# Redesigning a minibinder for a Runella AraC/XylS-type protein

The binder covers a stretch of exposed β-strands and a neighbouring, largely hydrophobic helical surface on its target, an HTH araC/xylS-type domain-containing protein from Runella. All structures and binding outcomes here are computed, not measured.

Target sequence: MNAENYNQMGDSFQIAIYLNVTHIDKVLPFLLHNQIAFTLSGIETPPFPIETPVDSLPNLCNETLYKPLTMSESGLIDFVYRKYIVEGVGKIPPKIEDIAEEVGISSLQFNKLIKKCFGKPFYRVYMEYKMEYAAGLLREGQTASSVSQHVGYTQPTKFNKTFQKFYGITPYRYRKSQA

Starting binder, 63 residues: EFLEIFFSSPGPASARTFRDEDGNVIIEIGPDEPDGPRVMFSAPISEEDFRFLLRYLRFVFFR

Here is the predicted structure of the unmutated complex.
Amino acid sequence: MNAENYNQMGDSFQIAIYLNVTHIDKVLPFLLHNQIAFTLSGIETPPFPIETPVDSLPNLCNETLYKPLTMSESGLIDFVYRKYIVEGVGKIPPKIEDIAEEVGISSLQFNKLIKKCFGKPFYRVYMEYKMEYAAGLLREGQTASSVSQHVGYTQPTKFNKTFQKFYGITPYRYRKSQA
Amino acid sequence: EFLEIFFSSPGPASARTFRDEDGNVIIEIGPDEPDGPRVMFSAPISEEDFRFLLRYLRFVFFR
Repeated sequence: MNAENYNQMGDSFQIAIYLNVTHIDKVLPFLLHNQIAFTLSGIETPPFPIETPVDSLPNLCNETLYKPLTMSESGLIDFVYRKYIVEGVGKIPPKIEDIAEEVGISSLQFNKLIKKCFGKPFYRVYMEYKMEYAAGLLREGQTASSVSQHVGYTQPTKFNKTFQKFYGITPYRYRKSQA
Repeated sequence: EFLEIFFSSPGPASARTFRDEDGNVIIEIGPDEPDGPRVMFSAPISEEDFRFLLRYLRFVFFR
């Protein structure tokens, strides 16, 4: 199987992360907590790069195992981020109580974990992702009206106000500044 | 484009992504310190795990 077949929907692809040994403690917990099988090697120099855009990465994997039975903090965060932040872009905001109940911890523990991991409350992380997703669509040339619907606003003026709060300019001016 | 957003404002660390000759996706983080021993994590990963990894790396390296 070549690298192109590796990039089909539902398939995995190979990554390699090269970093100074002093940073192992920042990467290793992520891989372990998300149950990503890996090898770790000592390396003096990285391979010769062939720089290409990464927009040809594999198709979206729309299905991920997210039922953490005895979940670590990182595994719980991965599940919540995927289901309620990434997949939640076009949906109404979830209730924290419902998320906490689903993952088997108290709302207090959930809020503490989110703040520990992201440095900010859940709804701030949720809104920042949504606004960044919207900015991405604007950069692709979509109108503010179209983008507002994609990110779940029934009133485009409310989207415009929120976007302006995050970026300091209207979605229209943002799109024009990126053209 | 997505990667540019994550790494457009590096702090003391820098990062780049590229493909090697075999098509593997390479993430190189550094240097924010003098040259020293380096390590490589190699892993199969889904696209959703990869997107989460990139956001995580931004969080821990580039706040």

The binder's second and third strands pair with the target's strands through backbone hydrogen bonds, while its second helix lies against target Phe30 and Tyr81. Every replacement is in the binder. Each mutant is built on and compared with the baseline, the best design so far.

## Met40Ile/Phe52Tyr/Tyr56Phe

Does this mutant make the binder less sticky in the model?

Prediction: Yes, far less sticky. No reliable pose emerges. In the baseline, Met40 rests on target Ala16 and Tyr18, Phe52 lies against target Phe30 and Ile77, and Tyr56 hydrogen-bonds to the target's Lys26 backbone. Adding a hydroxyl at 52 or removing one at 56 could be costly, but the effects cannot be separated.

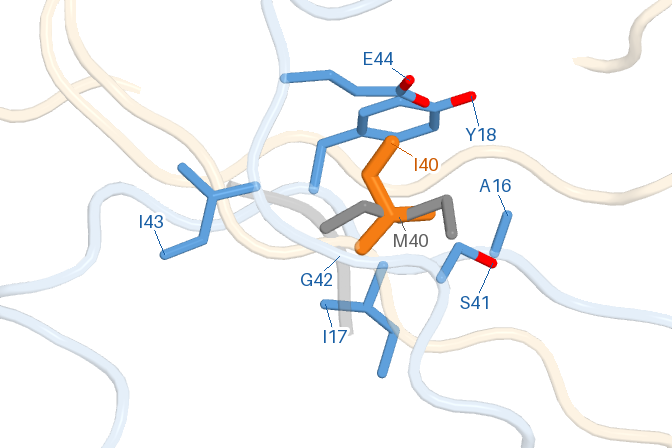
Met40Ile with target Ala16 and Tyr18; close-ups show old side chains in gray, new ones in orange and target residues in blue. The close-ups each come from a single predicted structure, whose polar contacts are dashed; only those that persist from model to model count as bonds in the text.

## Ile29Trp/Arg51Asn/Phe52Lys

What do these replacements do to the predicted strength of the complex?

Prediction: They weaken it greatly. The binder finds no convincing placement. Ile29 normally pairs with target Tyr18, and Arg51 touches target Leu60. Lysine at 52 would bring charge to a mostly hydrophobic patch, one plausible cause.

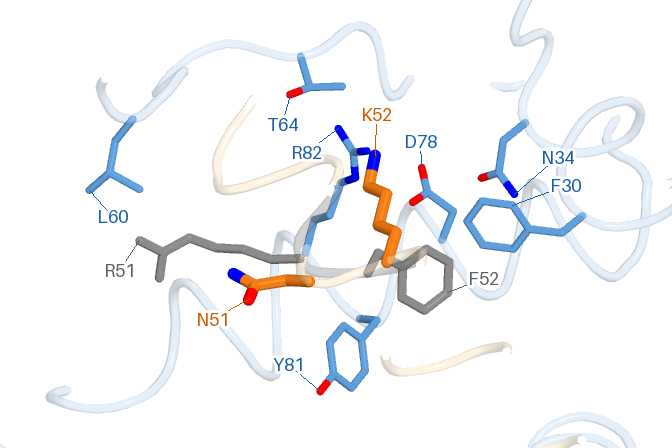
Phe52Lys and Arg51Asn with target Phe30, Leu60 and Tyr81.

## Asn24Arg/Pro44Arg

Is predicted binding impaired by this pair?

Prediction: Not at all; it is enhanced. Asn24 touches only target Gln14, whereas Arg24 also reaches Ile15 and Ala16. Pro44 merely grazes the target, but Arg44 hydrogen-bonds to target Ser12 and lies along Phe13 and Gln14. Long side chains with polar tips seem to suit this exposed strand. This mutant becomes the baseline.

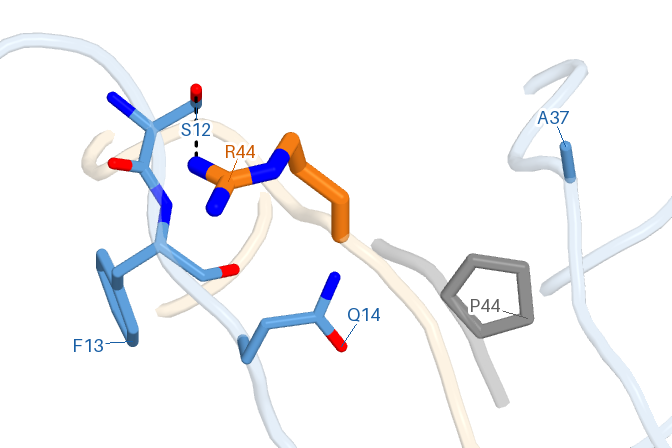
Pro44Arg with target Ser12, Phe13 and Gln14.

## Pro31Val/Ile45Phe/Arg51Lys

Could this mutant have a tighter modelled hold on the target?

Prediction: No, a much looser one. Its pose is unresolved. Pro31 and Arg51 make no consistent contact in the baseline, but Ile45 fits among target Phe13, Ile15 and Ile36, where an aromatic ring may be too bulky.

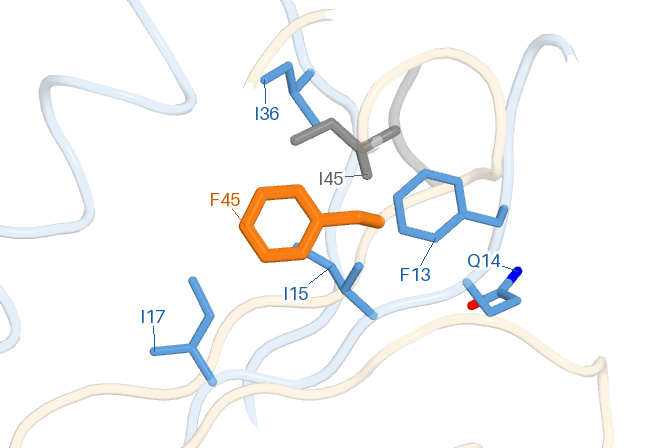
Ile45Phe with target Phe13, Ile15 and Ile36.

## Phe6Tyr/Arg24Lys/Phe62Val

Is the binder expected to become less sticky with these changes?

Prediction: Yes, much less sticky. No dependable pose results. Lysine keeps the charge of Arg24, which lies along target Gln14 to Ala16, and neither phenylalanine steadily touches the target. The contacts do not explain the loss.

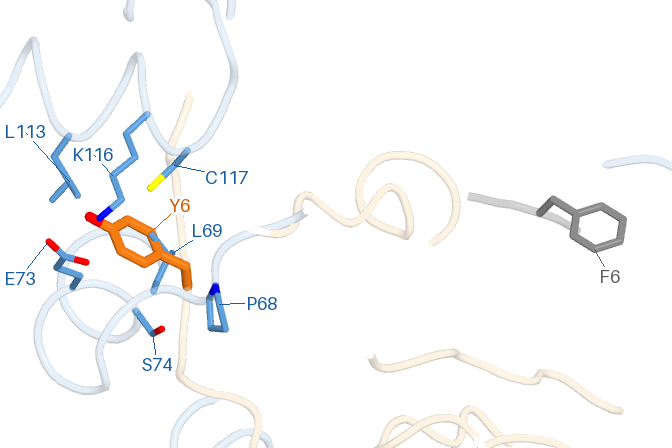
Phe6Tyr with target Leu69, Leu113 and Cys117.

## Val25Ile/Ile29Thr

How does this pair affect the complex's computed strength?

Prediction: It weakens it. Ile25 preserves valine's strand pairing and contact with target Phe13. Thr29 keeps its pairing with target Tyr18, adds a hydrogen bond there and touches Leu19. The pose shifts and binder Phe18 leaves target Phe48, but with gains elsewhere, the cause is unclear.

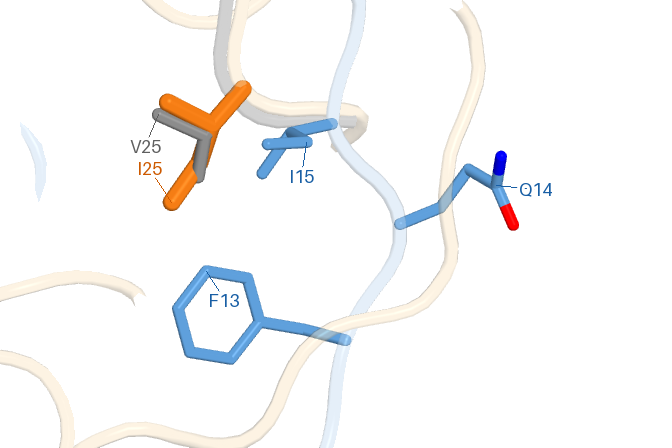
Val25Ile with target Phe13, Gln14 and Ile15.

## Arg24Tyr/Phe52Leu/Phe61Leu

Do these replacements impair modelled binding?

Prediction: Yes, severely. The model cannot place the binder with confidence. Besides Arg24 on the strand, this mutant removes two helix rings: Phe52 against target Phe30, and Phe61 against target Leu19, His23 and Lys26. Smaller leucines may cover these surfaces poorly.

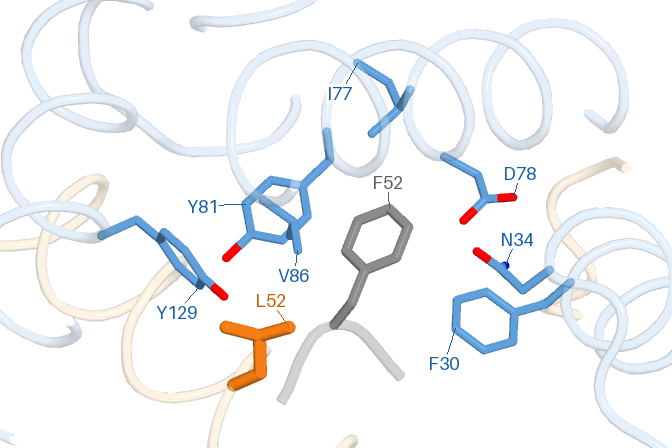
Phe52Leu with target Phe30, Ile77 and Tyr81.

## Pro10Asp/Met40Lys/Arg44Val

Could these changes tighten the predicted hold?

Prediction: No, the hold stays similar. Val44 gives up arginine's hydrogen bonds to target Ser12. Lys40 keeps methionine's contacts and adds target Ile43, while position 10 stays off the interface. Gains and losses may cancel, and the baseline is kept.

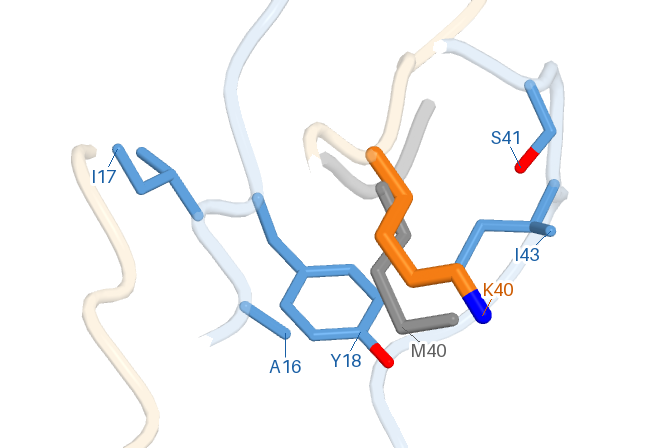
Met40Lys with target Ala16, Tyr18 and Ile43.

## Tyr56Thr/Phe59Met

Does this pair leave the modelled binder less sticky?

Prediction: Yes, far less sticky. The binder adopts a different pose, with Thr56 on target His23 and Met59 on target Ile17. Phe59 has no steady contact in the baseline, so the likelier loss is Tyr56, whose ring covers target Phe30 and whose hydroxyl reaches the Lys26 backbone.

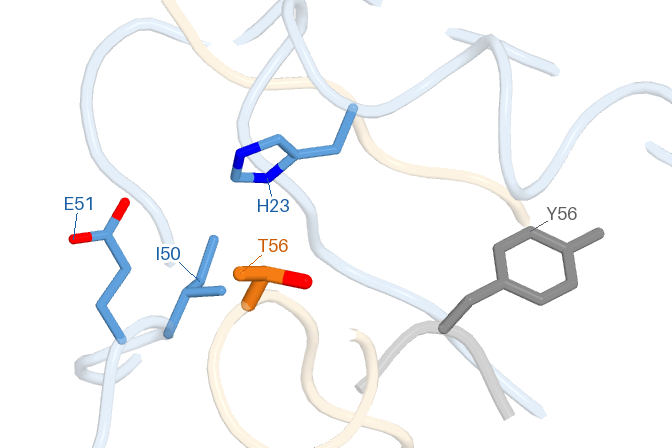
Tyr56Thr with target His23, Ile50 and Glu51.

## Arg24Lys/Met40Val/Ser42Glu

What happens to the complex's predicted strength with this mutant?

Prediction: It increases. Val40 retains target Ala16 and Tyr18 and adds packing on Ser41; its branched side chain is well suited to a strand. Glu42 keeps serine's pairing with target Thr39 and picks up Ala16, which Lys24 relinquishes. No single replacement can be credited, although Lys24 is evidently tolerated here. All three join the baseline.

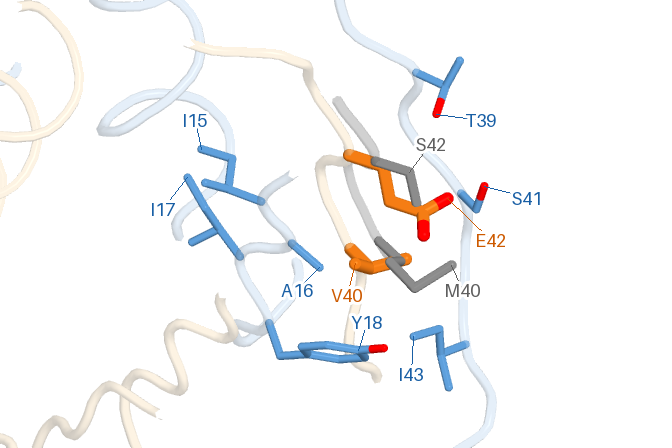
Met40Val and Ser42Glu with target Ala16, Tyr18, Thr39 and Ser41.

## Gly11Asn/Glu42Arg

Is computed binding impaired by this pair?

Prediction: Yes, badly. No credible pose is found. Arginine reverses the charge and adds bulk where Glu42 meets target Ala16. Gly11 makes no steady contact, but losing its flexibility could also strain the binder's loop.

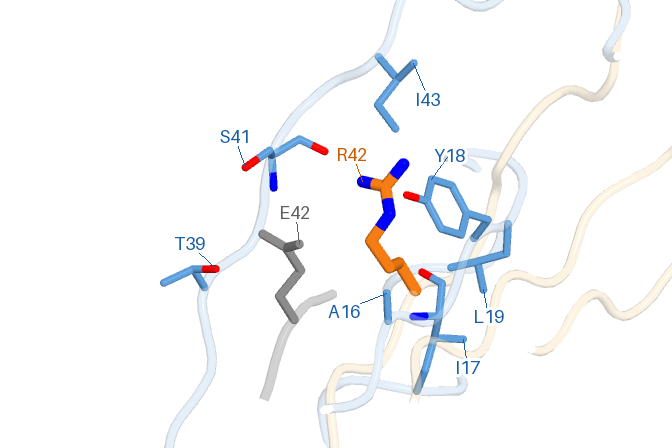
Glu42Arg with target Ala16, Tyr18 and Thr39.

## Asp35Asn/Glu42Asp/Arg63Glu

Might this mutant hold the target more tightly in the model?

Prediction: No, about as tightly. The shorter Asp42 loses target Ala16 but keeps its backbone bond to Thr39, suggesting that the side-chain contact is dispensable. Loop positions 35 and 63 have no lasting contact before or after. The baseline stands.

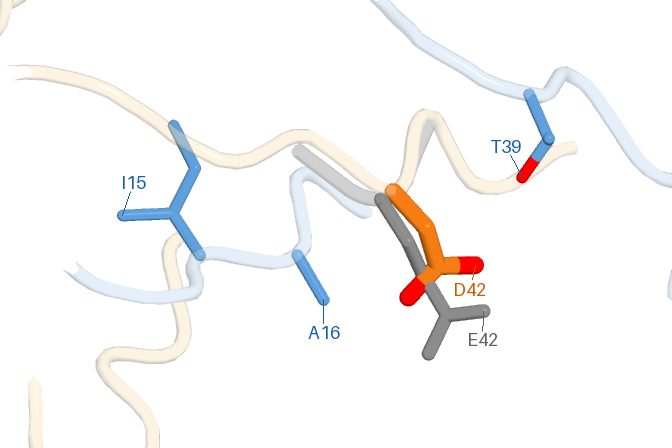
Glu42Asp with target Ala16 and Thr39.

## Glu28Val/Pro37Phe/Ala43His

Do these changes make the binder less sticky, as computed?

Prediction: Yes, much less sticky. Its placement becomes uncertain. In the baseline, Glu28 only brushes the target and Pro37 rests on target Val21. Ala43 pairs with target Ile15 and sits against Phe38, where histidine may not fit.

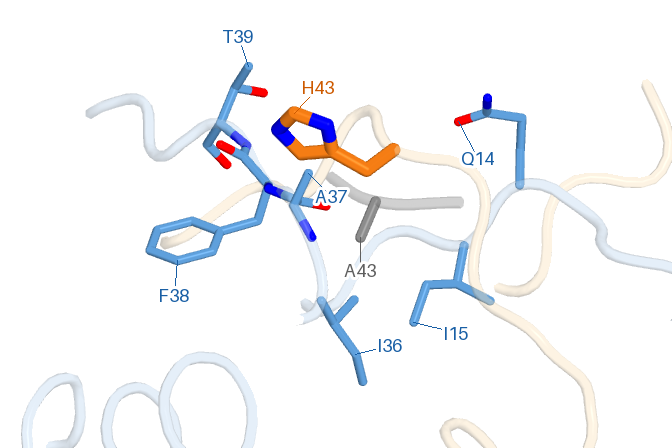
Ala43His with target Ile15, Ile36 and Phe38.

## Pro37Arg/Ile45Leu

What does this pair do to the complex's expected strength?

Prediction: It weakens it. Both backbone bonds survive, but Arg37 loses proline's packing on target Val21, and Leu45 loses isoleucine's on target Phe13. Binder Val25 and Arg44 also leave Phe13, though Glu47 moves onto it. Poorer hydrophobic packing is a plausible explanation.

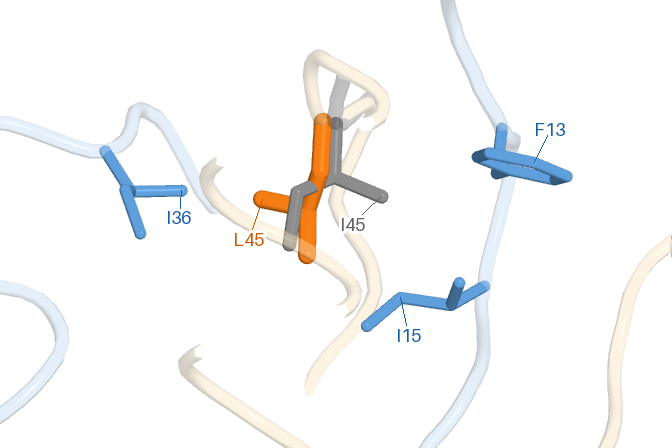
Ile45Leu with target Phe13, Ile15 and Ile36.

## Glu28Trp/Ile45Val/Phe59Tyr

Does predicted binding suffer with these replacements?

Prediction: No, it improves. Trp28 spreads over target Tyr18, Ile43 and Phe48, a hydrophobic patch that glutamate scarcely uses. Val45 keeps isoleucine's contacts. Unlike the unengaged Phe59, Tyr59 nestles against target Tyr81, Phe118 and Val125 and hydrogen-bonds to Lys120 and Glu128. The two new rings probably drive the gain, though neither is tested alone. This becomes the baseline.

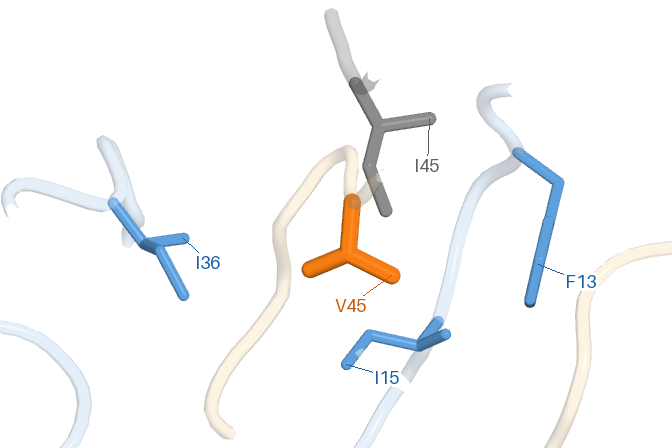
Ile45Val with target Phe13, Ile15 and Ile36.

## Arg44Glu/Glu48Pro/Phe62Glu

Could this mutant tighten the computed hold?

Prediction: No, it loosens it. Glu44 hydrogen-bonds to target Ser12 and Gln14 but loses Phe13, as do binder Val25 and Val45. Pro48 forfeits glutamate's contacts with target Glu73 and Ser74 and may disturb the helix. Position 62 remains unengaged.

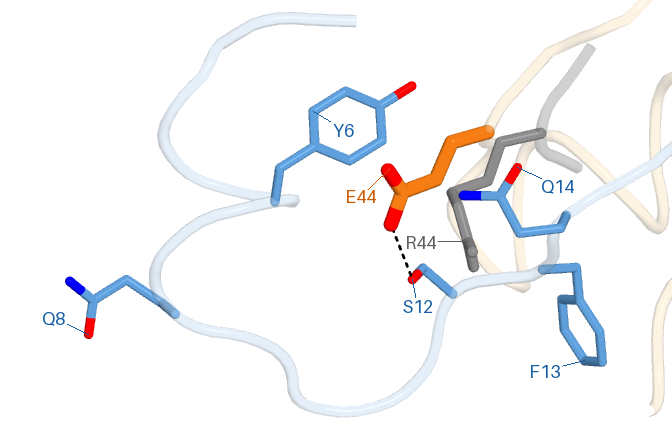
Arg44Glu with target Ser12, Phe13 and Gln14.

## Phe18Ile/Leu53Asn

Is the binder predicted to be less sticky with this pair?

Prediction: Yes, far less sticky. No trustworthy pose appears. Phe18 only skims target Leu57, but Leu53 packs against target Ile17 and Phe30, where a polar asparagine probably sits poorly.

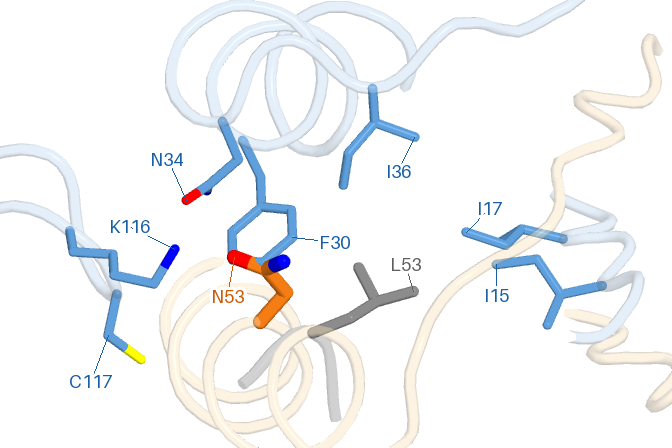
Leu53Asn with target Ile17 and Phe30.

## What the target wants from a binder

The best design carries Asn24Lys/Glu28Trp/Met40Val/Ser42Glu/Pro44Arg/Ile45Val/Phe59Tyr and is predicted to bind far better than the starting binder.

Final sequence: EFLEIFFSSPGPASARTFRDEDGKVIIWIGPDEPDGPRVVFEARVSEEDFRFLLRYLRYVFFR

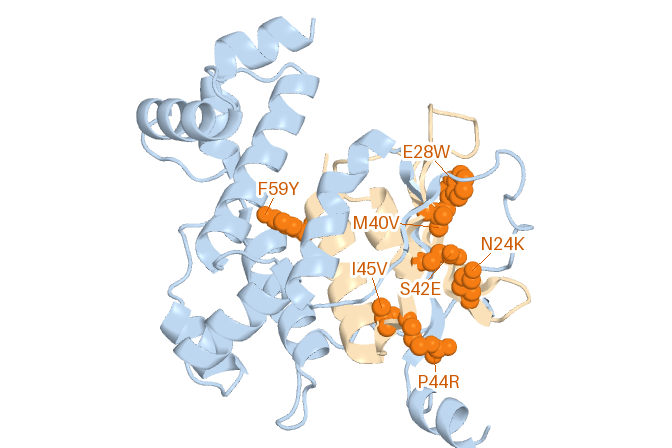
The final complex, with the target pale blue, the binder pale orange and side chains that differ from the start as orange spheres.

The predictions favor a binder that pairs two strands with the target's and covers the hydrophobic surfaces beside them. On the binder's strands, they favor Phe41 among target Leu19, Ile24 and Phe38, a small residue at 43, valine or isoleucine at 45 against target Phe13, and a large aromatic at 28. Positions 24 and 44 suit long, basic side chains, and 42 accepts either acid.

On the helix, they favor Phe52 and Leu53 against target Phe30, with tyrosines at 56 and 59 to combine packing with hydrogen bonds. They argue against charged or polar replacements at 52 and 53, bulk at 43 and 45, arginine at 42, and losing Pro37 or Tyr56. Since every mutant combines several replacements, these preferences remain inferences.